Designing a nanobody against hydroxypyruvate isomerase

The target is a bacterial hydroxypyruvate isomerase: MPDTSRYSAHIGYLFNELPLESRIEAARAAGFAAVEHPAPYSVPAKTMAALLRDAGLPYVQFGLRSGNAARGEKGIAIFPDRRDEFRANLAEGLDYAEAIGVRMLHAMAGVLPEAERKPEHRACYLENLRLAAGEAEKRGIRIIVEAMSPAAVPDYFLPTAASAREAIAEAGHPNLGLLLDVFHTVAAGDDPITAIHASREMIAHVHIADHPGRHEPGSGTIDYDAVRSALAEIGYTGFIGCEYVPAGATADGLGWMPQRP

The starting nanobody, numbered sequentially along its chain: QVQLVETGGGLVQAGGSLRLSCATSGFTFIIDVRGWYRQAPGKERELVASISNFDEIDYADSVKGRFTISRDNAKNTISLEMNSLKPDDTAVYYCNIRLYGPRRSDNWGQGTQVTVSS

A model of the two together, with the target as the first chain:
């Protein structure tokens, strides 16, 4: 089917020269089937819903609030003394997601140097994942988890796709899924084809960029024909999120996107 | 080479306003976070306001409701609108960008003096 390749514009990177509210129409005009952005909260939910309706595009996923970026925080789920904040962020994220029709929320784990990690950090993380998955399930929303490579995010709690799969499996909640990021998988030194097959039972969303450089597919060394074939082999029919830094103008770099069976 | 140049500081009466601007250039990496910090004499440098690449904004409690951070991607500028200024706001104000990745995390401007008189 020619429509099995469903590209979503990650508008945190794509069309970033425009105000957030204008990026949705830009993605529509460029031919994307969906949009996503990790932090929509600066736009009121009613306004976002109207922008999506006017463009006729779904919004694939976004993140729970993930702490203080200036302090280097990328998620708070691993911190036992931040449980009340996590619950508040979850409630806010679920309300926003429901208001704009989003069915997946990303719960970032946290950044903590290996030497500072204790068993209670992982225990807290798994408890928060189970809580988030249970509350989200009541609203028809899935919780997703993404690994982030050390080169991009030093000391992230989940540095590899395998570590994210292990956390999901150990948490044991059926409403958890994996966001498989092909760029981060390769940047961590792993084979993306192997990671795709290993993720068959958990995969809920996919992000793509090329390596090195995190630019358009085709700008680096990742064999995206093989990636697409592997996704088809595991029966993946969801969106493919384009999370890359355009090498030039976003629209000028879309030649890689012709759909091929 | 990354360069950050602050402008807009000066002397102002309590209750007054100032607008700081930071021109940024020379970066080829993804900017993760943009921020304004300040350092009063004898005190540690403290975060005033930050805005992430995804427009997540944080303010110090002491400036909430009075200060507004913004950015203009077309001009590569970061701004801080400061209203209802108090003598306690007197400090050198620094612009900062944190680049994505481990080796070029923080880049600082030289600072601009803000002095609020009674």
């Amino acid at each position: 089917m020619p429509d099995t390749s469903r590209y979503s514009a990650h508008i945190g990177y794509l069309f970033n020269e425009l105000p957030l509210e204008s990026r949705i129409e830009a993605a529509r005009a460029a031919g994307f089937a969906a949009v996503e952005h990790p932090a929509p909260y600066s736009v009121p939910a009613k306004t976002m819903a109207a922008l999506l309706r006017d463009a006729g595009l779904p919004y694939v996923q976004f993140g729970l609030r993930s702490g203080n970026a200036a302090r280097g925080e990328k998620g708070i789920a691993i911190f036992p003394d931040r449980r009340d904040e996590f619950r508040a962020n979850l409630a806010e994220g679920l309300d926003y997601a429901e208001a704009i029709g989003v069915r997946m929320l990303h719960a970032m784990a946290g950044v903590l140097p290996e030497a500072e990690r204790k068993p209670e950090h992982r225990a807290c993380y798994l408890e928060n994942l189970r809580l988030a998955a249970g509350e989200a399930e009541k609203r028809g929303i899935r919780i997703i988890v993404e690994a982030m490579s050390p080169a991009a995010v030093p000391d992230y709690f989940l540095p590899t796709a395998a570590s994210a799969r292990e956390a999901i499996a150990e948490a044991g909640h059926p409403n958890l899924g994996l966001l498989l990021d092909v760029f981060h998988t390769v940047a961590a030194g792993d084979d993306p084809i192997t990671a795709i097959h290993a993720s068959r039972e958990m995969i809920a969303h996919v992000h793509i960029a090329d390596h090195p450089g995190r630019h358009e597919p085709g700008s680096g060394t990742i064999d995206y024909d093989a990636v697409r074939s592997a996704l088809a082999e595991i029966g993946y029919t969801g969106f493919i999120g384009c999370e890359y830094v355009p090498a030039g103008a976003t629209a000028d770099g879309l030649g890689w996107m012709p759909q091929r069976p | 080479q990354v360069q950050l140049v602050e402008t807009g500081g000066g002397l102002v009466q309590a209750g007054g306003s100032l607008r700081l601007s930071c021109a940024t250039s020379g970066f080829t990496f993804i900017i993760d976070v943009r921020g304004w910090y300040r350092q009063a004499p004898g005190k540690e440098r403290e975060l005033v306001a930050s805005i992430s690449n995804f427009d997540e904004i944080d303010y110090a409690d002491s400036v909430k409701g009075r200060f507004t951070i913004s950015r203009d991607n077309a001009k590569n500028t970061i701004s801080l609108e400061m209203n209802s200024l108090k003598p306690d706001d007197t400090a050198v104000y620094y612009c900062n960008i944190r680049l994505y990745g481990p080796r070029r995390s923080d880049n600082w401007g030289q600072g601009t003096q803000v002095t609020v008189s009674s």

All structures and shifts in binding described here are computed predictions, unconfirmed by measurement.

The first step makes I30D and N53I in the starting nanobody, our initial reference. In CDR1, I30 rests against the target's Y13 and V245, while N53 in CDR2 only grazes target G12 and N16. Predicted binding stays about the same, so the reference stands. D30 finds no stable partner, but I53 settles against Y13, and one hydrophobic contact may simply replace another.

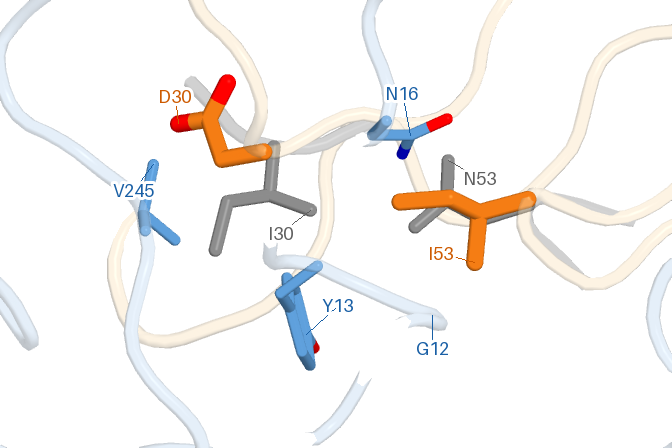
N53I and I30D near target G12, Y13, N16 and V245, with old side chains gray, new ones orange and target residues blue. Dashes in these pictures mark polar contacts in a single prediction; the description keeps to bonds found in a majority of the models.

The next step pairs I30V, shortening the side chain on target Y13 and V245, with S50N, at a CDR2 serine that skims target A70. This is predicted to leave binding essentially unchanged, and neither change is kept. V30 holds Y13 but loses V245, and N50 hydrogen-bonds to the backbone of A70. Nearby contacts with target N68, A69 and A70 reshuffle, with gains and losses that plausibly cancel.

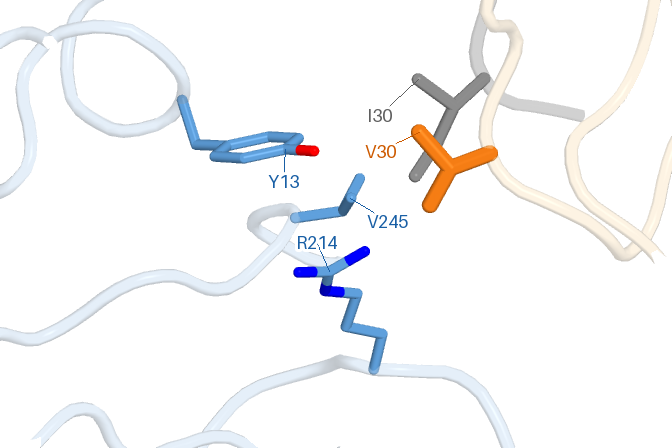
I30V with target Y13, R214 and V245.

Step three combines D55E and Y100L. The nanobody's D55, in CDR2, lies at the edge of contact with target R23 and S42, and its Y100, in CDR3, leans on target A152. The pair is predicted to strengthen binding and becomes the reference. E55 forms a salt bridge with target R23 and a hydrogen bond to H37, whereas L100 only brushes Y13, K74 and A152. Glutamate's extra methylene probably brings the charge within reach, although the two changes are not separated.

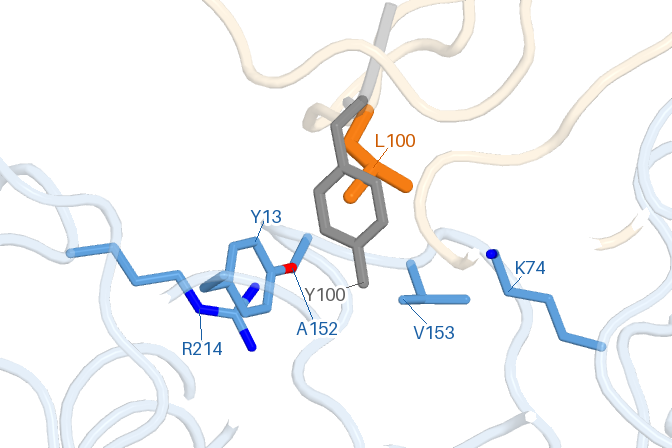
Y100L among target Y13, K74, A152, V153 and R214.

Step four makes F29G and I30E in CDR1. F29 has no lasting contact with the target, and I30 still lies against target Y13 and V245. The model predicts stronger binding, and both changes are carried forward. E30 keeps that packing, hydrogen-bonds to Y13 and forms a salt bridge with target R214. Its methylenes seem to stand in for isoleucine while its carboxylate reaches partners that the shorter aspartate missed. G29 touches nothing steadily, but could contribute by freeing the loop.

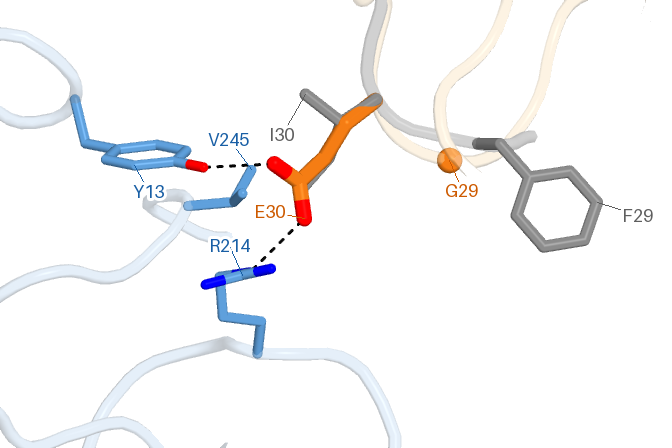
I30E and F29G beside target Y13, R214 and V245.

In CDR3, step five tries R98L and D106E. R98 hydrogen-bonds to the backbone of target A70, and D106 has no regular partner. Binding is predicted to hold about level, and the reference is retained. Neither new side chain engages the target, which suggests that the arginine's hydrogen bond is worth little.

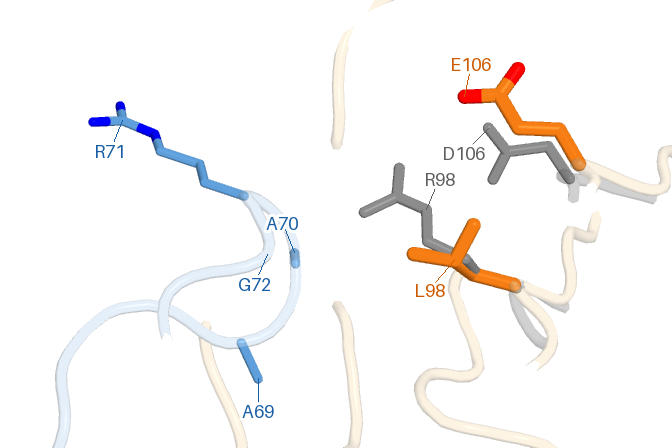
R98L and D106E, with target A69, A70, R71 and G72.

Step six brings together V33I, I57A, L100A and D106E. V33, in CDR1, sits on target A69 and A70, L100 lightly touches target K74, A152 and R214, and I57 and D106 make no steady contact. Together they are predicted to strengthen binding, giving a new reference. I33 now lies along target A70, R71 and G72, A57 just meets A70, and A100 and E106 stay clear. Around them, the nanobody's L47 packs against target R71, S50 bonds to the A70 backbone and S52 rests on A69, while the hydrogen bonds from E55 to H37 and R98 to A70 disappear. An unfavorable approach of the nanobody's own R71 to target R23 also goes. A closer fit along the target's A69 to G72 loop is a reasonable explanation, but no single change can be credited.

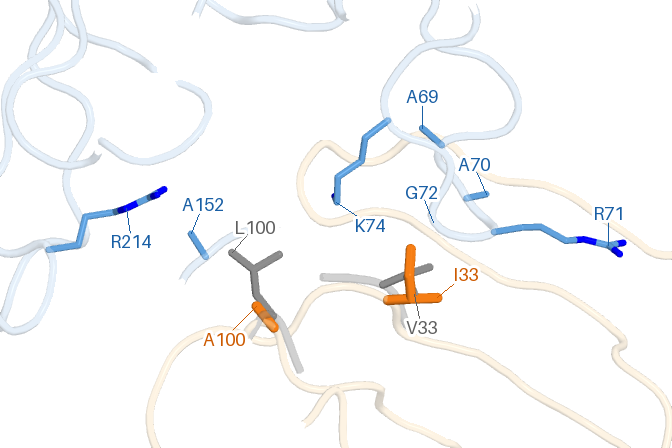
V33I and L100A with target A69, A70, R71, G72, K74, A152 and R214.

Step seven introduces E30Y and D58N. E30 has its hydrogen bond, packing and salt bridge at target Y13, V245 and R214. D58, in CDR2, packs against and hydrogen-bonds to target N68, and pairs with target R71. The variant is predicted to weaken binding sharply and is set aside. Y30 and N58 still pack against their neighbors, but the hydrogen bonds and salt bridges are gone, and the nanobody's I33, L47 and P102 lose contacts too. Packing alone apparently cannot replace these acids, though their separate shares are unknown.

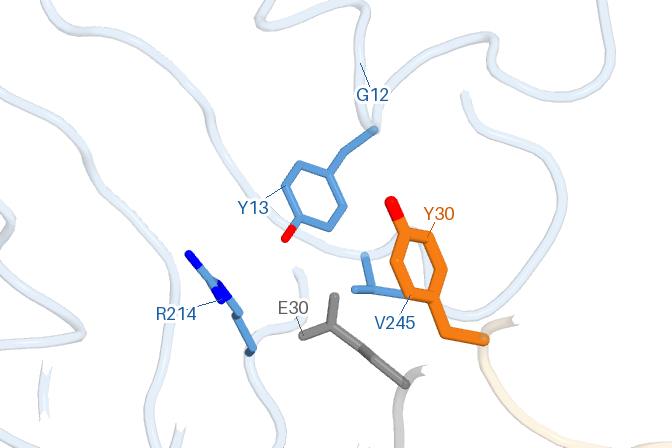
E30Y near target G12, Y13, R214 and V245.

Next come F54I, Y59L, R98K and G101S. The ring of F54, in CDR2, nestles among target H10, G12, Y13 and P38. Y59 has no stable contact, R98 now just skirts target R71 and G72, and G101 skirts A151, A152 and P154. Weaker binding is predicted, so the reference stays. I54 keeps P38 but otherwise moves to A39 and A69, while L59, K98 and S101 touch little or nothing. New polar contacts from the nanobody's E55 and E56 come with losses at E30, D58 and N73. The likeliest cost is that a shorter, branched side chain leaves the phenylalanine's site unfilled.

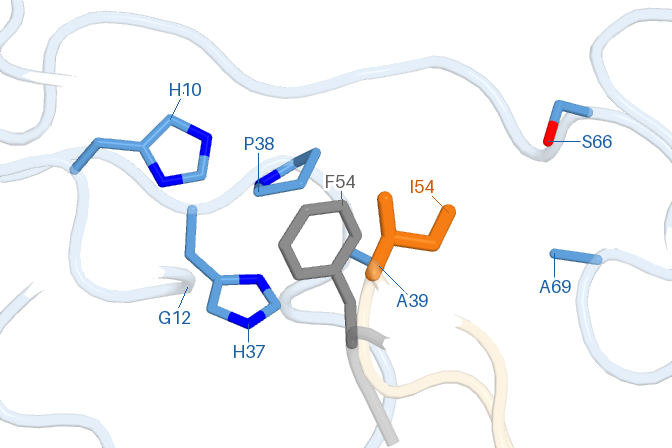
F54I with target H10, G12, H37, P38, A39, S66 and A69.

Step nine makes E30F, I33G, F54M and P102W. The old residues meet, respectively, the target's Y13, R214 and V245, its A70 to G72 stretch, its site around H10 and P38, and its A151. This set is predicted to weaken binding severely and is dropped. The model cannot place the nanobody reliably, so there are no new contacts to read. Removing a charge, a packing side chain and an aromatic ring together may leave too little to anchor it.

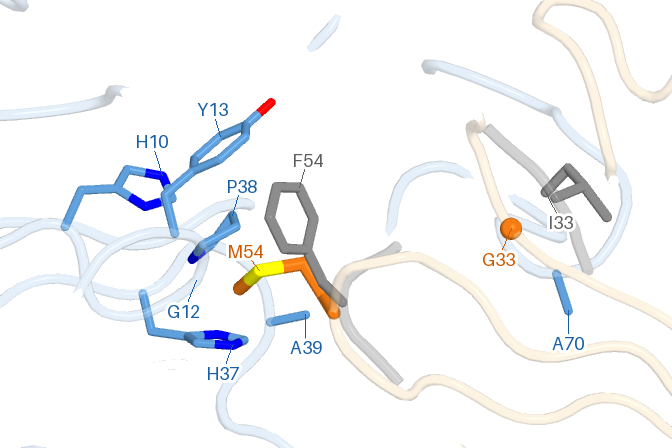
F54M and I33G, with the variant overlaid on the reference pose, near target H10, G12, Y13, H37, P38, A39 and A70.

Step ten returns to CDR2 with N53M and D58K. N53 only grazes target Y13, whereas D58 engages target N68 and R71. The changes are predicted to weaken binding and are not kept. The nanobody shifts: K58 has no steady partner, M53 lies against target K74, and E30 leaves Y13 and V245 for K74 and A152. A positive charge facing the target's arginine could well drive this movement, though the methionine may play a part.

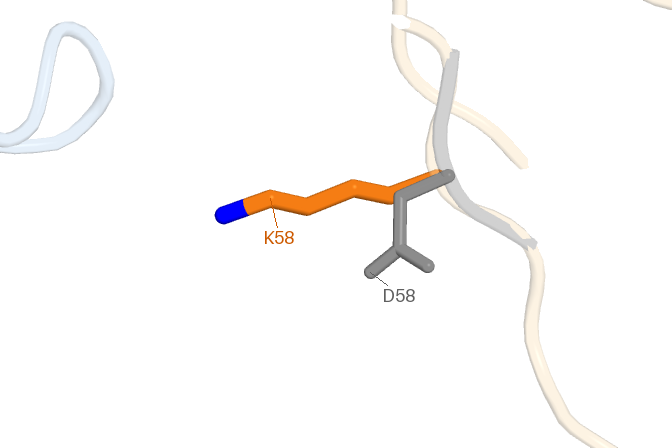
D58K, with the reference nanobody overlaid on the new pose and no target residue near enough to draw.

Step eleven tests D32S and E55R. The nanobody's D32, in CDR1, forms a salt bridge with target K74, and E55 forms one with target R23. Predicted binding weakens greatly, leaving the reference in place. The pose moves again, with S32 bonding to the backbone of target A69, R55 resting on N16, and E30 trading Y13 and V245 for K74 and A152. Losing both charge pairs and placing an arginine near R23 probably makes the original orientation unfavorable.

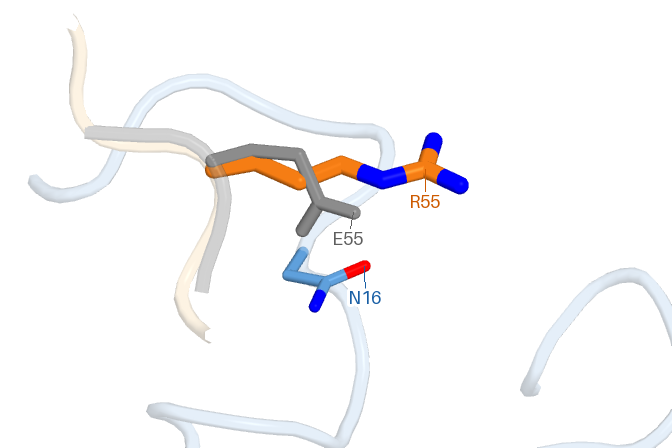
E55R and target N16, with the reference nanobody overlaid on the new pose.

In step twelve, S52N replaces the CDR2 serine lying on target A69, and D58P replaces the acid at target N68 and R71. A large weakening of binding is predicted, and both are discarded. No trustworthy pose emerges, so contacts cannot explain the result. Proline removes the charge and may distort the strand, and asparagine could crowd A69.

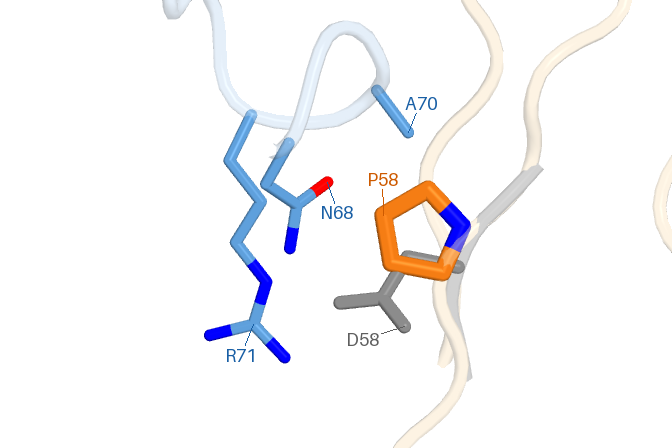
D58P beside target N68, A70 and R71, with the variant overlaid on the reference pose.

Step thirteen makes F54Y and E56H in CDR2. F54 occupies the site formed by target H10, G12, Y13 and P38, and E56 lies across target A39 and A69. The combination is predicted to weaken binding markedly, so the reference holds. Y54 keeps H10 and P38 and gains hydrogen bonds with target E243 and, through backbone, H37, but loses G12 and Y13. H56 barely reaches target R65, and the nanobody's I33, L47 and D58 all lose contacts. Accommodating the hydroxyl may pull the binder off its seat, although losing E56 could matter as much.

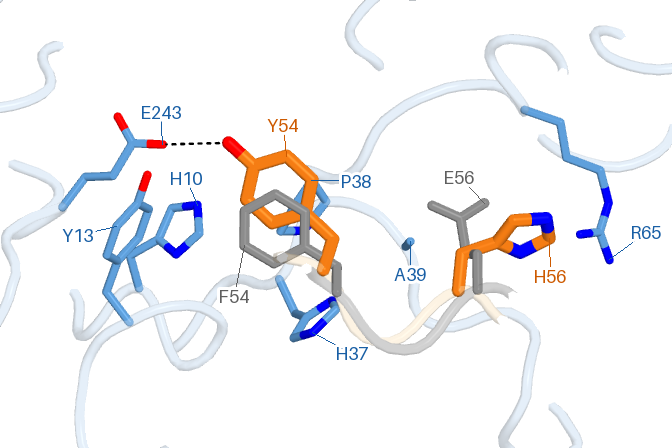
F54Y and E56H with target H10, Y13, H37, P38, A39, R65 and E243.

Step fourteen makes R98Q and R104K in CDR3, where R98 brushes target R71 and G72 and R104 rests on target P154. The prediction shows no appreciable change in binding, and the reference remains. Neither Q98 nor K104 keeps a steady contact, so both arginines look peripheral.

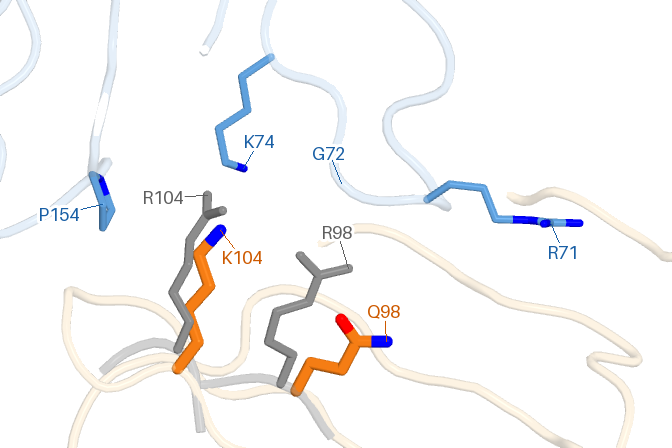
R104K and R98Q with target R71, G72, K74 and P154.

The best design is therefore the one from step six, carrying F29G, I30E, V33I, D55E, I57A, Y100A and D106E relative to the start. Its interface is modelled with confidence, and it is predicted to bind much more strongly than the starting nanobody.

Its sequence is: QVQLVETGGGLVQAGGSLRLSCATSGFTGEIDIRGWYRQAPGKERELVASISNFEEADYADSVKGRFTISRDNAKNTISLEMNSLKPDDTAVYYCNIRLAGPRRSENWGQGTQVTVSS

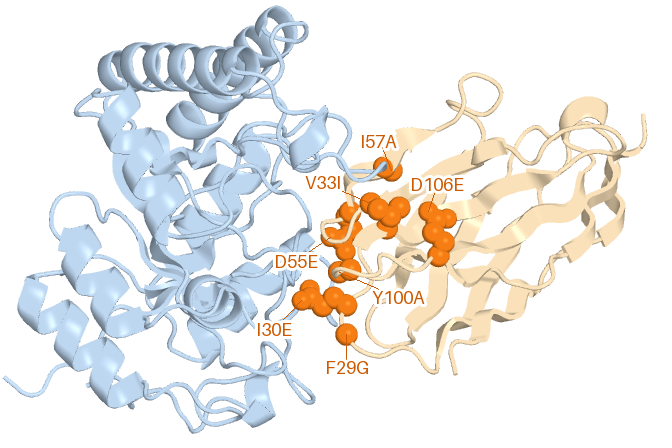
The final complex, with the target pale blue, the nanobody pale orange and side chains that differ from the start as orange spheres.

The predictions favor a binder that meets this target's basic residues with acids from CDR1 and CDR2: E30 for target R214, D32 for K74, E55 for R23 and D58 for R71. Length appears to count, with glutamate reaching partners at positions 30 and 55 that aspartate does not. Among these charges, the preferred design has phenylalanine at 54 against target H10, G12, Y13 and P38, and isoleucine at 33 along the target's A70 to G72 loop, supported by L47, the small S50 and S52, and E56. In CDR3, positions 98, 100, 104 and 106 seem tolerant. Because changes always came in groups, these assignments are inferences. The predictions argue against aromatics at 30, positive charges at 55 or 58, neutralizing the interface acids, and replacing F54, even with tyrosine.